Side-chain replacements in a nanobody modelled against an archaeal START domain protein

The target is an archaeal coenzyme Q-binding protein COQ10 START domain-containing protein.

Target sequence: MVTIVEIRDVDASADEVWDIVSDVDKDPEYWNGLASIRNTRREGNLIEREVVVVFMGRKGTQRIELVPKKLIQLTMIDGPLRGSREIRLVPLGAKRTKIEVSWDIQFSAIPDFAQGFVRSRLEEGTREALDRIAKAAQARRG

Starting nanobody, numbered sequentially along the chain: QVQLVESGGGLVQAEGSLRLSCLVSGDISRINSMGWYRQAPGKQREFVARIFRDGYTIYADSVRGRFTISKDNSKKTLYLQMGSLQPEDTAVYYCRLLSFDNYWGQGTQVTVSS

Structure prediction before any mutation:
Amino acid sequence: MVTIVEIRDVDASADEVWDIVSDVDKDPEYWNGLASIRNTRREGNLIEREVVVVFMGRKGTQRIELVPKKLIQLTMIDGPLRGSREIRLVPLGAKRTKIEVSWDIQFSAIPDFAQGFVRSRLEEGTREALDRIAKAAQARRG
Amino acid sequence: QVQLVESGGGLVQAEGSLRLSCLVSGDISRINSMGWYRQAPGKQREFVARIFRDGYTIYADSVRGRFTISKDNSKKTLYLQMGSLQPEDTAVYYCRLLSFDNYWGQGTQVTVSS
Repeated sequence: MVTIVEIRDVDASADEVWDIVSDVDKDPEYWNGLASIRNTRREGNLIEREVVVVFMGRKGTQRIELVPKKLIQLTMIDGPLRGSREIRLVPLGAKRTKIEVSWDIQFSAIPDFAQGFVRSRLEEGTREALDRIAKAAQARRG
Repeated sequence: QVQLVESGGGLVQAEGSLRLSCLVSGDISRINSMGWYRQAPGKQREFVARIFRDGYTIYADSVRGRFTISKDNSKKTLYLQMGSLQPEDTAVYYCRLLSFDNYWGQGTQVTVSS
């Protein structure tokens, strides 16, 4: 099991950041490894979806739980990777928010020689997603 | 493979207290977040509390001020101290690590009588 953590401070309120990250139907706009999504079930703060990842068009199933304004928990139920991603919002002030993205990935199903590559792809993809999220949230300020 | 074992549930009268434990079959000092969930009969599983590696905690509004999440890295154990229990807290309680897909512990039953 490998934990990856990326942090970004954003010049936007927690509400403004939440409006971006909680709109999970737009995840392909921010997460460049995700080609498409299709929601299969939605019950309040619980979402199940099918996804197509960019890598070789592989398919997966994910469960998302929203804890409003605080946390998004994503579990990869089926697909090319096993594990989870978590987005935590920590208010730093009225117009400033810390975003923390954490991945826990079960690498036991990934050959040893490929694990470093997968880790690097997740780290880079996450930093790029955080850049896009930050730009979108700051643009909504006005 | 990480294994989780919940314990500490039981029958308690309203306004009572319980402490739940979750023993983890691995080093928890590097796990970024761990948490508790619950599922009442006929309801969806719901978030209760989460603790992060840096000590930050998040609680569901329904339990904030009554429940306290904590962990002991040396004992590889996650705790949930539940106070001022009400019949609405009756549920099976599950612990969860960030890392796993569909893995949940077996759960521990908490029943609060009026």

All structures and binding effects described here come from evaluating computer-generated interfaces, not from measurement.

The first variant, N32D, alters CDR1 of the starting nanobody, where Asn32 hydrogen-bonds to and rests against target Ser102. Predicted binding is much weaker, and the starting design remains the baseline. No reliable binding arrangement emerges. The new carboxylate cannot donate a hydrogen bond and may be repelled by nearby target Glu86 and Glu100.

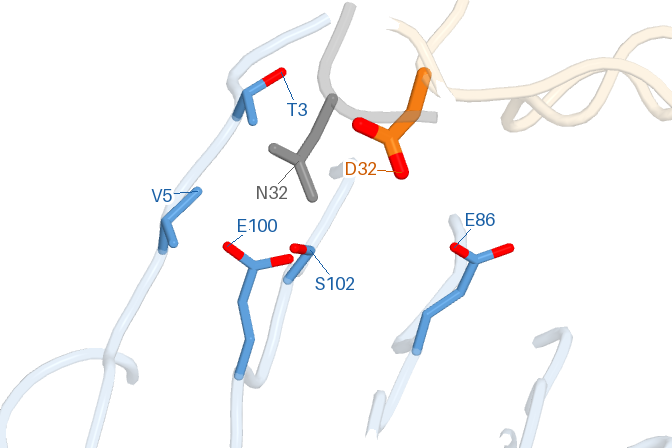
N32D near target Glu86, Glu100 and Ser102, with the old side chain gray, the new one orange and target residues blue. These views use one predicted model apiece and draw its polar contacts as dashes; only those that persist from model to model count as bonds in the text.

S33E replaces the neighboring CDR1 serine, which hydrogen-bonds to target Glu86. The calculation strongly disfavors it, and it is dropped. The model cannot place the nanobody with confidence, probably because a small hydrogen-bond donor has become a longer acid facing another acid.

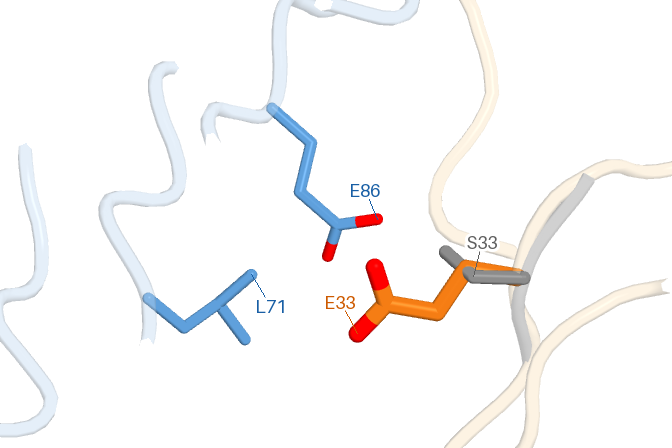
S33E overlaid on the baseline pose, with target Leu71 and Glu86.

In CDR2, F52S removes a ring that lies against target Leu71, Glu86 and Arg88. By the model, this variant is far less likely to bind, so Phe52 stays. Its position on the target is uncertain. Serine is presumably too small to cover the leucine and the hydrocarbon stems of the charged residues.

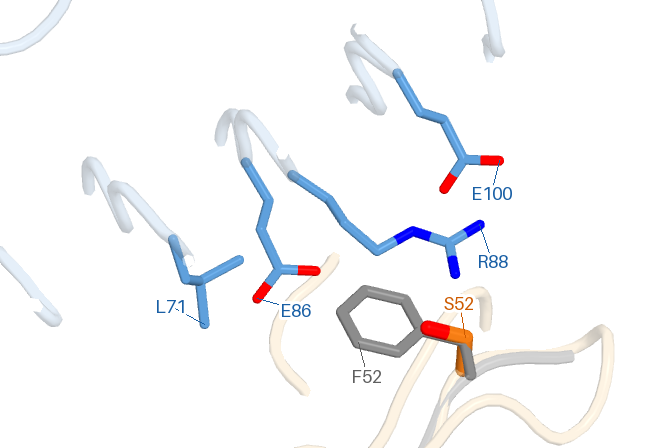
F52S overlaid on the baseline pose, with target Leu71, Glu86 and Arg88.

N32R puts a long, basic side chain in place of the CDR1 amide that contacts target Ser102. The variant is inferior by the score and is set aside, again without a dependable pose. Opposite charge to the nearby target acids might explain why it suffers less than N32D, but both results suggest that a compact, neutral residue fits better.

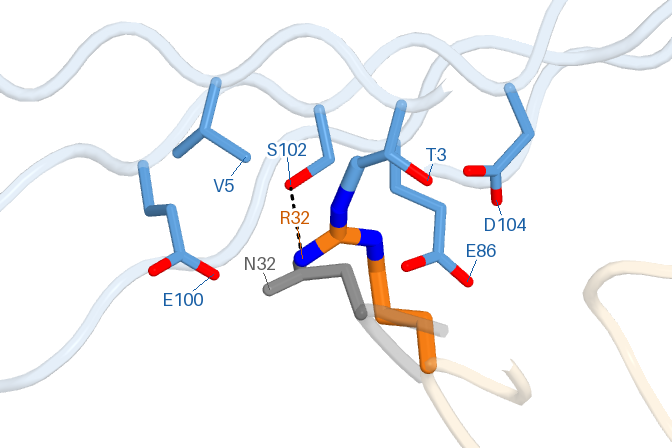
N32R among target Glu86, Glu100, Ser102 and Asp104.

S33Q + N102D changes two hydrogen-bonding residues: Ser33, partnered with target Glu86, and CDR3 Asn102, partnered with target Arg63. Predicted binding weakens sharply, and neither replacement is kept. The complex is too uncertain to assign contacts. Together with S33E, this hints at limited room at position 33, although N102D could also be responsible.

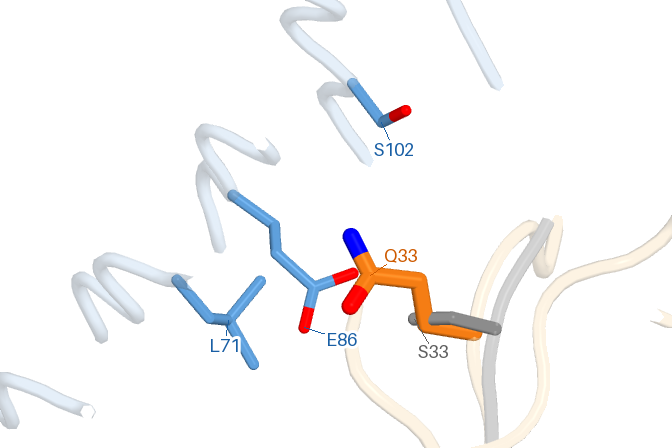
S33Q overlaid on the baseline pose, with target Leu71, Glu86 and Ser102.

F52T places a branched, polar residue where the CDR2 ring meets target Leu71, Glu86 and Arg88. It is heavily disfavored by the calculation, leaving the baseline unchanged. No convincing pose is found, and threonine's extra methyl group, relative to serine, seems a poor substitute for a broad aromatic face.

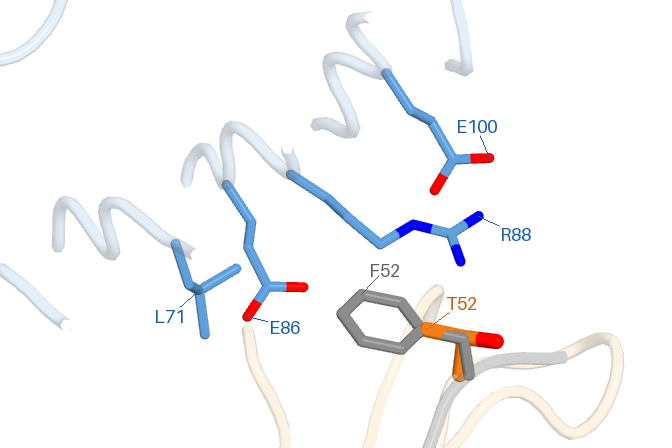
F52T overlaid on the baseline pose, with target Leu71, Glu86 and Arg88.

Y59G removes the side chain of CDR2 Tyr59, whose backbone hydrogen-bonds to target Lys70. Predicted binding is stronger, and this variant becomes the baseline. Gly59 keeps the backbone bond, so the ring appears dispensable. Elsewhere, nanobody Arg96 now sits close to the similarly charged target Arg63. These contacts do not explain the gain.

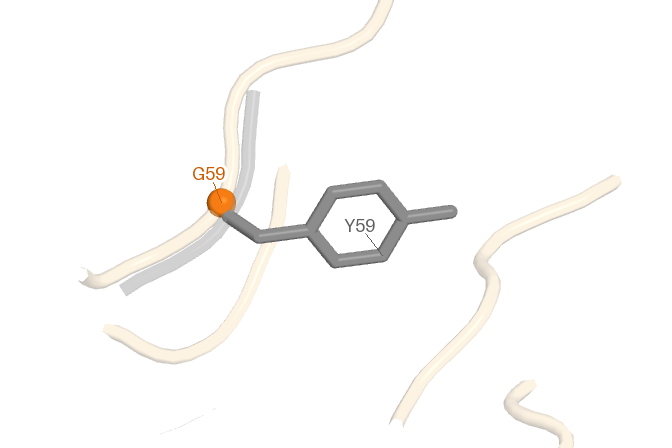
Y59G, with no target residue near enough to be drawn.

D101N neutralizes a CDR3 aspartate that, in this baseline, forms a salt bridge with target Arg63 and touches target Thr75. Predicted binding is essentially unchanged, and Asp101 is retained. Asn101 makes no persistent contact with the target. The salt bridge therefore seems to contribute little, as is common for ion pairs exposed to water.

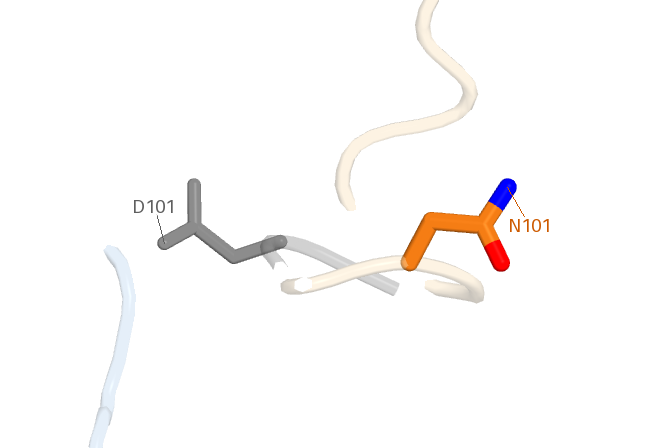
D101N with the baseline nanobody overlaid on the new pose, and no target residue near enough to be drawn.

R30G + R50H replaces CDR1 Arg30, whose backbone hydrogen-bonds to target Thr3, and CDR2 Arg50, which forms a salt bridge with target Glu86. The pair is far inferior by the score and is discarded. No trustworthy pose results. Histidine, shorter and mostly neutral, would struggle to maintain the salt bridge, but glycine could also loosen CDR1, and the effects cannot be separated.

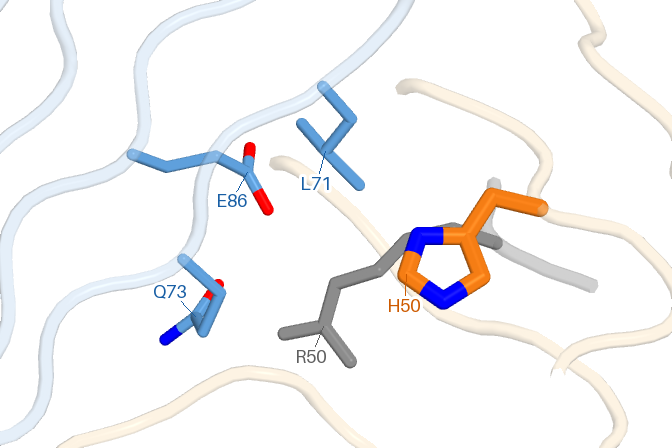
R50H beside target Leu71, Gln73 and Glu86.

F52P introduces proline at the CDR2 position that now lies against target Leu71 and Arg88. The model rates binding as much less likely, and the baseline stands. The placement is again unreliable. Proline may distort the backbone, but the simplest explanation shared with serine and threonine is loss of the large ring's packing surface.

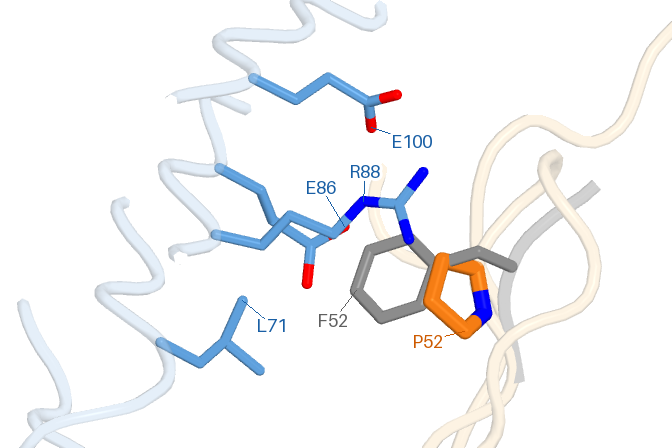
F52P overlaid on the baseline pose, with target Leu71, Glu86 and Arg88.

Y56F + I58L makes two conservative changes in CDR2, where Tyr56 rests on target Arg88 and Val90, and Ile58 on target Lys70 and Leu71. The calculation disfavors the combination by a wide margin, so it is not carried forward. No pose is well supported. Either the missing hydroxyl or the shifted branch point could matter, and this variant alone cannot distinguish them.

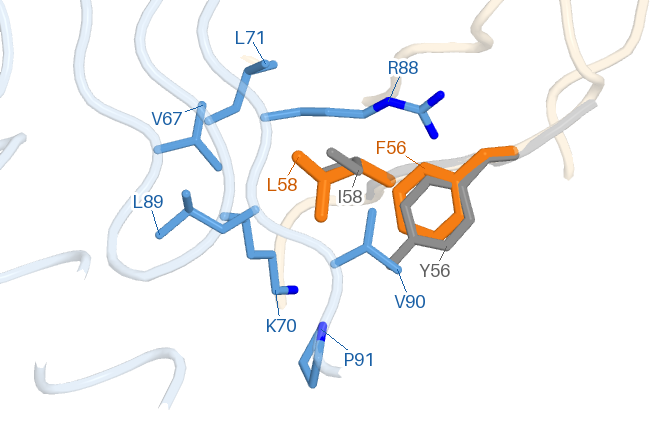
Y56F + I58L overlaid on the baseline pose, with target Lys70, Leu71, Arg88 and Val90.

G59E adds an acidic side chain to the CDR2 glycine whose backbone bonds to target Lys70. By the model, the variant is more likely to bind, and it takes over as the baseline. The backbone bond remains the only contact at this position. Glutamate might steady the backbone or attract the lysine from a distance, but no salt bridge appears, so the cause is unresolved.

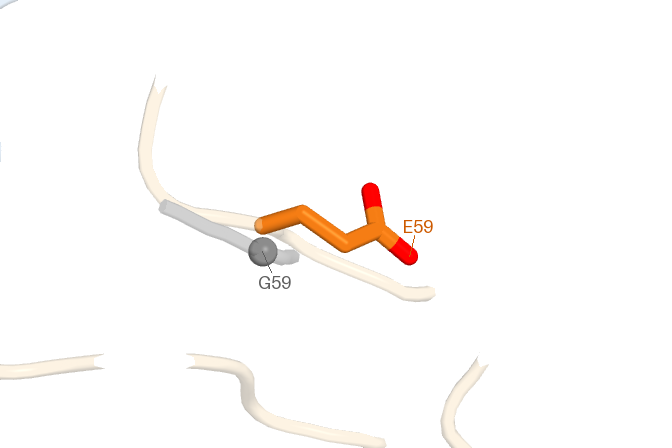
G59E, with no target residue near enough to be drawn.

I58Q substitutes a polar amide for the CDR2 isoleucine lying against target Lys70 and Leu71. Predicted binding falls steeply, and Ile58 is kept. The model settles on no clear pose. Glutamine probably fits poorly against the leucine and the lysine's hydrocarbon stem, and the result for Y56F + I58L suggests that shape may matter as well as polarity.

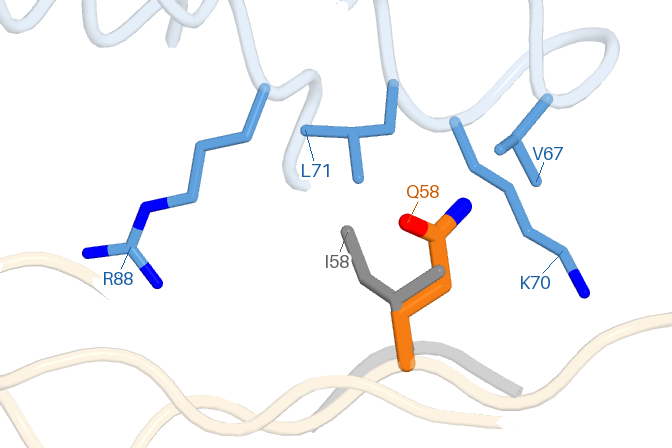
I58Q overlaid on the baseline pose, with target Val67, Lys70, Leu71 and Arg88.

In CDR3, F100R replaces a ring that now contacts target Met1, Arg82 and Gly83. This variant is markedly inferior by the score and is abandoned. Its binding geometry is undetermined. A likely difficulty is that nonpolar packing gives way to a positive charge beside target Arg82.

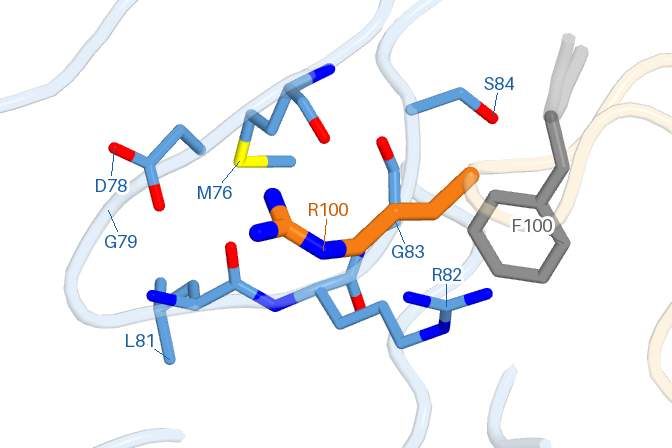
F100R overlaid on the baseline pose, with target Leu81, Arg82, Gly83 and Ser84.

R96N + F100V changes two CDR3 residues: Arg96, which lies near target Arg63, and Phe100, which contacts target Met1, Arg82 and Gly83. The calculation favors the pair, and both enter the baseline. Asn96 has no lasting target contact, while Val100 keeps the ring's partners and adds target Gln106. Nanobody Asn32 gains a hydrogen bond to target Glu86, Arg50 gains contact with target Gln73, and the Ser99 backbone bonds to target Ser84. Nanobody Arg50 and Ile58 lose contact with target Leu71, and Asp101 loses its salt bridge to target Arg63. Relief of charge repulsion and a better fit of the smaller nonpolar residue are both plausible, but neither replacement is tested alone.

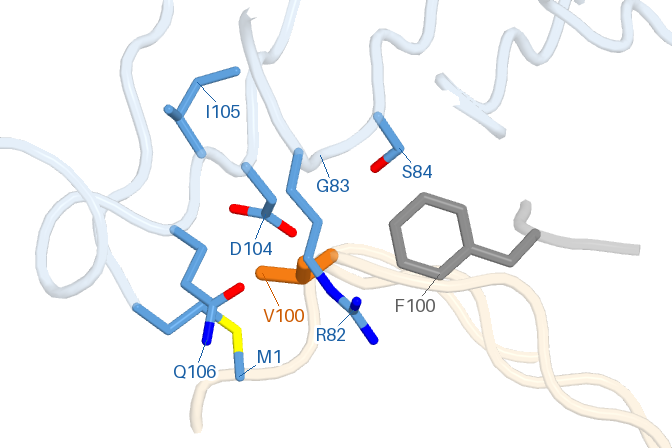
F100V with the previous baseline overlaid on the new pose, beside target Met1, Arg82, Gly83 and Gln106.

Y56F, now on its own, removes the hydroxyl from the CDR2 ring resting on target Arg88 and Val90. The score is about level with the baseline, which keeps Tyr56. Phe56 makes the same contacts, although nanobody Arg50 no longer touches target Gln73. The ring thus seems to matter more than its hydroxyl. This points toward I58L as the problem in the earlier pair, with the caveat that the baseline has since changed.

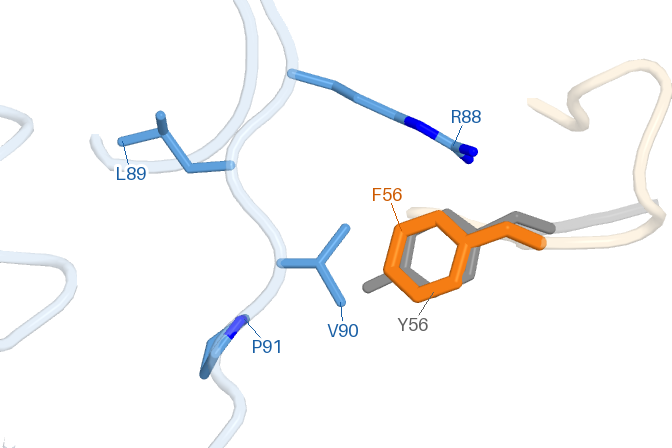
Y56F beside target Arg88, Leu89, Val90 and Pro91.

D54S removes a CDR2 carboxylate that forms a salt bridge with target Arg88 but also lies near acidic target Glu100. Binding becomes far less likely by the model, so Asp54 stays. No credible pose is obtained. The attraction to the arginine apparently outweighs any repulsion from the glutamate, making this ion pair more consequential than the one removed by D101N.

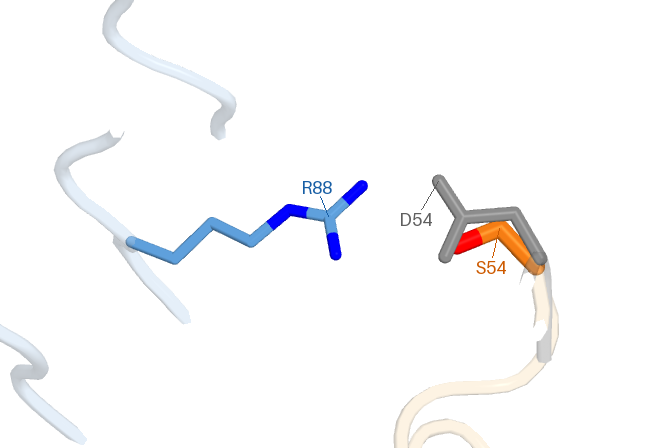
D54S overlaid on the baseline pose, with target Arg88.

S99L enlarges a CDR3 serine whose backbone hydrogen-bonds to target Ser84. Predicted binding strengthens, and the replacement is adopted. Leu99 preserves that bond and adds contact with target Met1. This nonpolar packing plausibly outweighs the contacts lost between nanobody Arg50 and target Gln73, nanobody Leu98 and target Glu86, and nanobody Val100 and target Arg82.

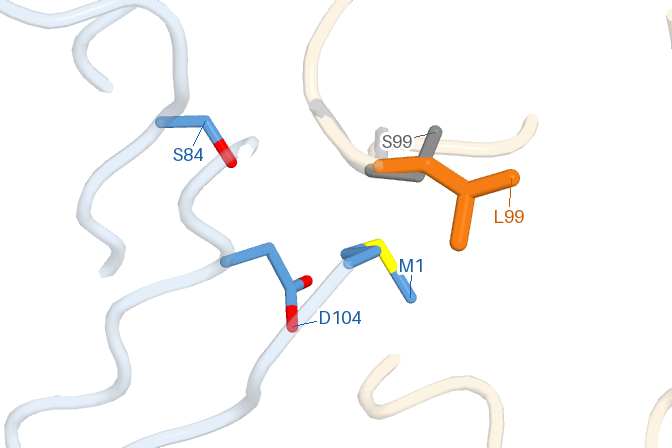
S99L beside target Met1, Ser84 and Asp104.

The best design overall carries Y59E + R96N + S99L + F100V relative to the start. Its predicted binding is much stronger, and its interface is modelled with confidence.

Final nanobody: QVQLVESGGGLVQAEGSLRLSCLVSGDISRINSMGWYRQAPGKQREFVARIFRDGYTIEADSVRGRFTISKDNSKKTLYLQMGSLQPEDTAVYYCNLLLVDNYWGQGTQVTVSS

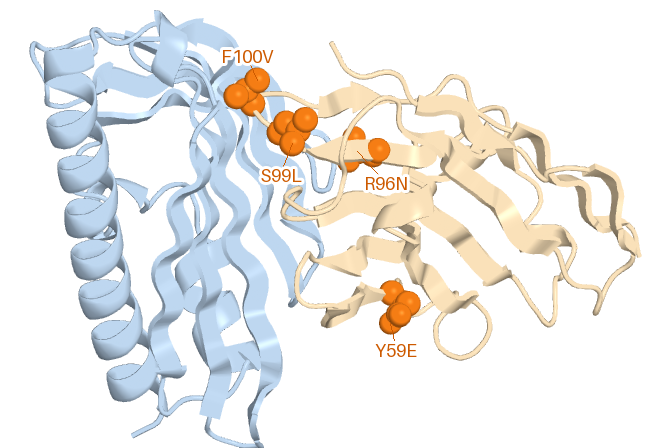
The final complex, with the target pale blue, the nanobody pale orange and side chains differing from the start shown as orange spheres.

Taken together, the predictions favor a binder that covers the target's strands with nonpolar side chains and pairs with their exposed charges. CDR2 carries much of this interface, with a large ring at 52 over target Leu71 and Arg88, tyrosine or phenylalanine at 56 over target Arg88 and Val90, isoleucine at 58 against target Lys70, and an acid at 54 paired with target Arg88. Target Glu86 is met by a small hydrogen-bond donor at nanobody position 33 and by Arg50, although the latter is only replaced as part of a pair. Position 59 binds target Lys70 through its backbone, with glutamate the preferred residue of those tried.

In CDR3, the calculations favor aliphatic residues at 99 and 100 around target Met1 and a neutral residue at 96, with the preferences at 96 and 100 established only jointly. Framework Tyr37, Phe47 and Asp61 contact target Glu65, Val67 and Lys70, respectively, but remain untested. The predictions argue against either charge at nanobody position 32, longer side chains at 33, small residues at 52, loss of the acid at 54, glutamine and possibly leucine at 58, and arginine at 100.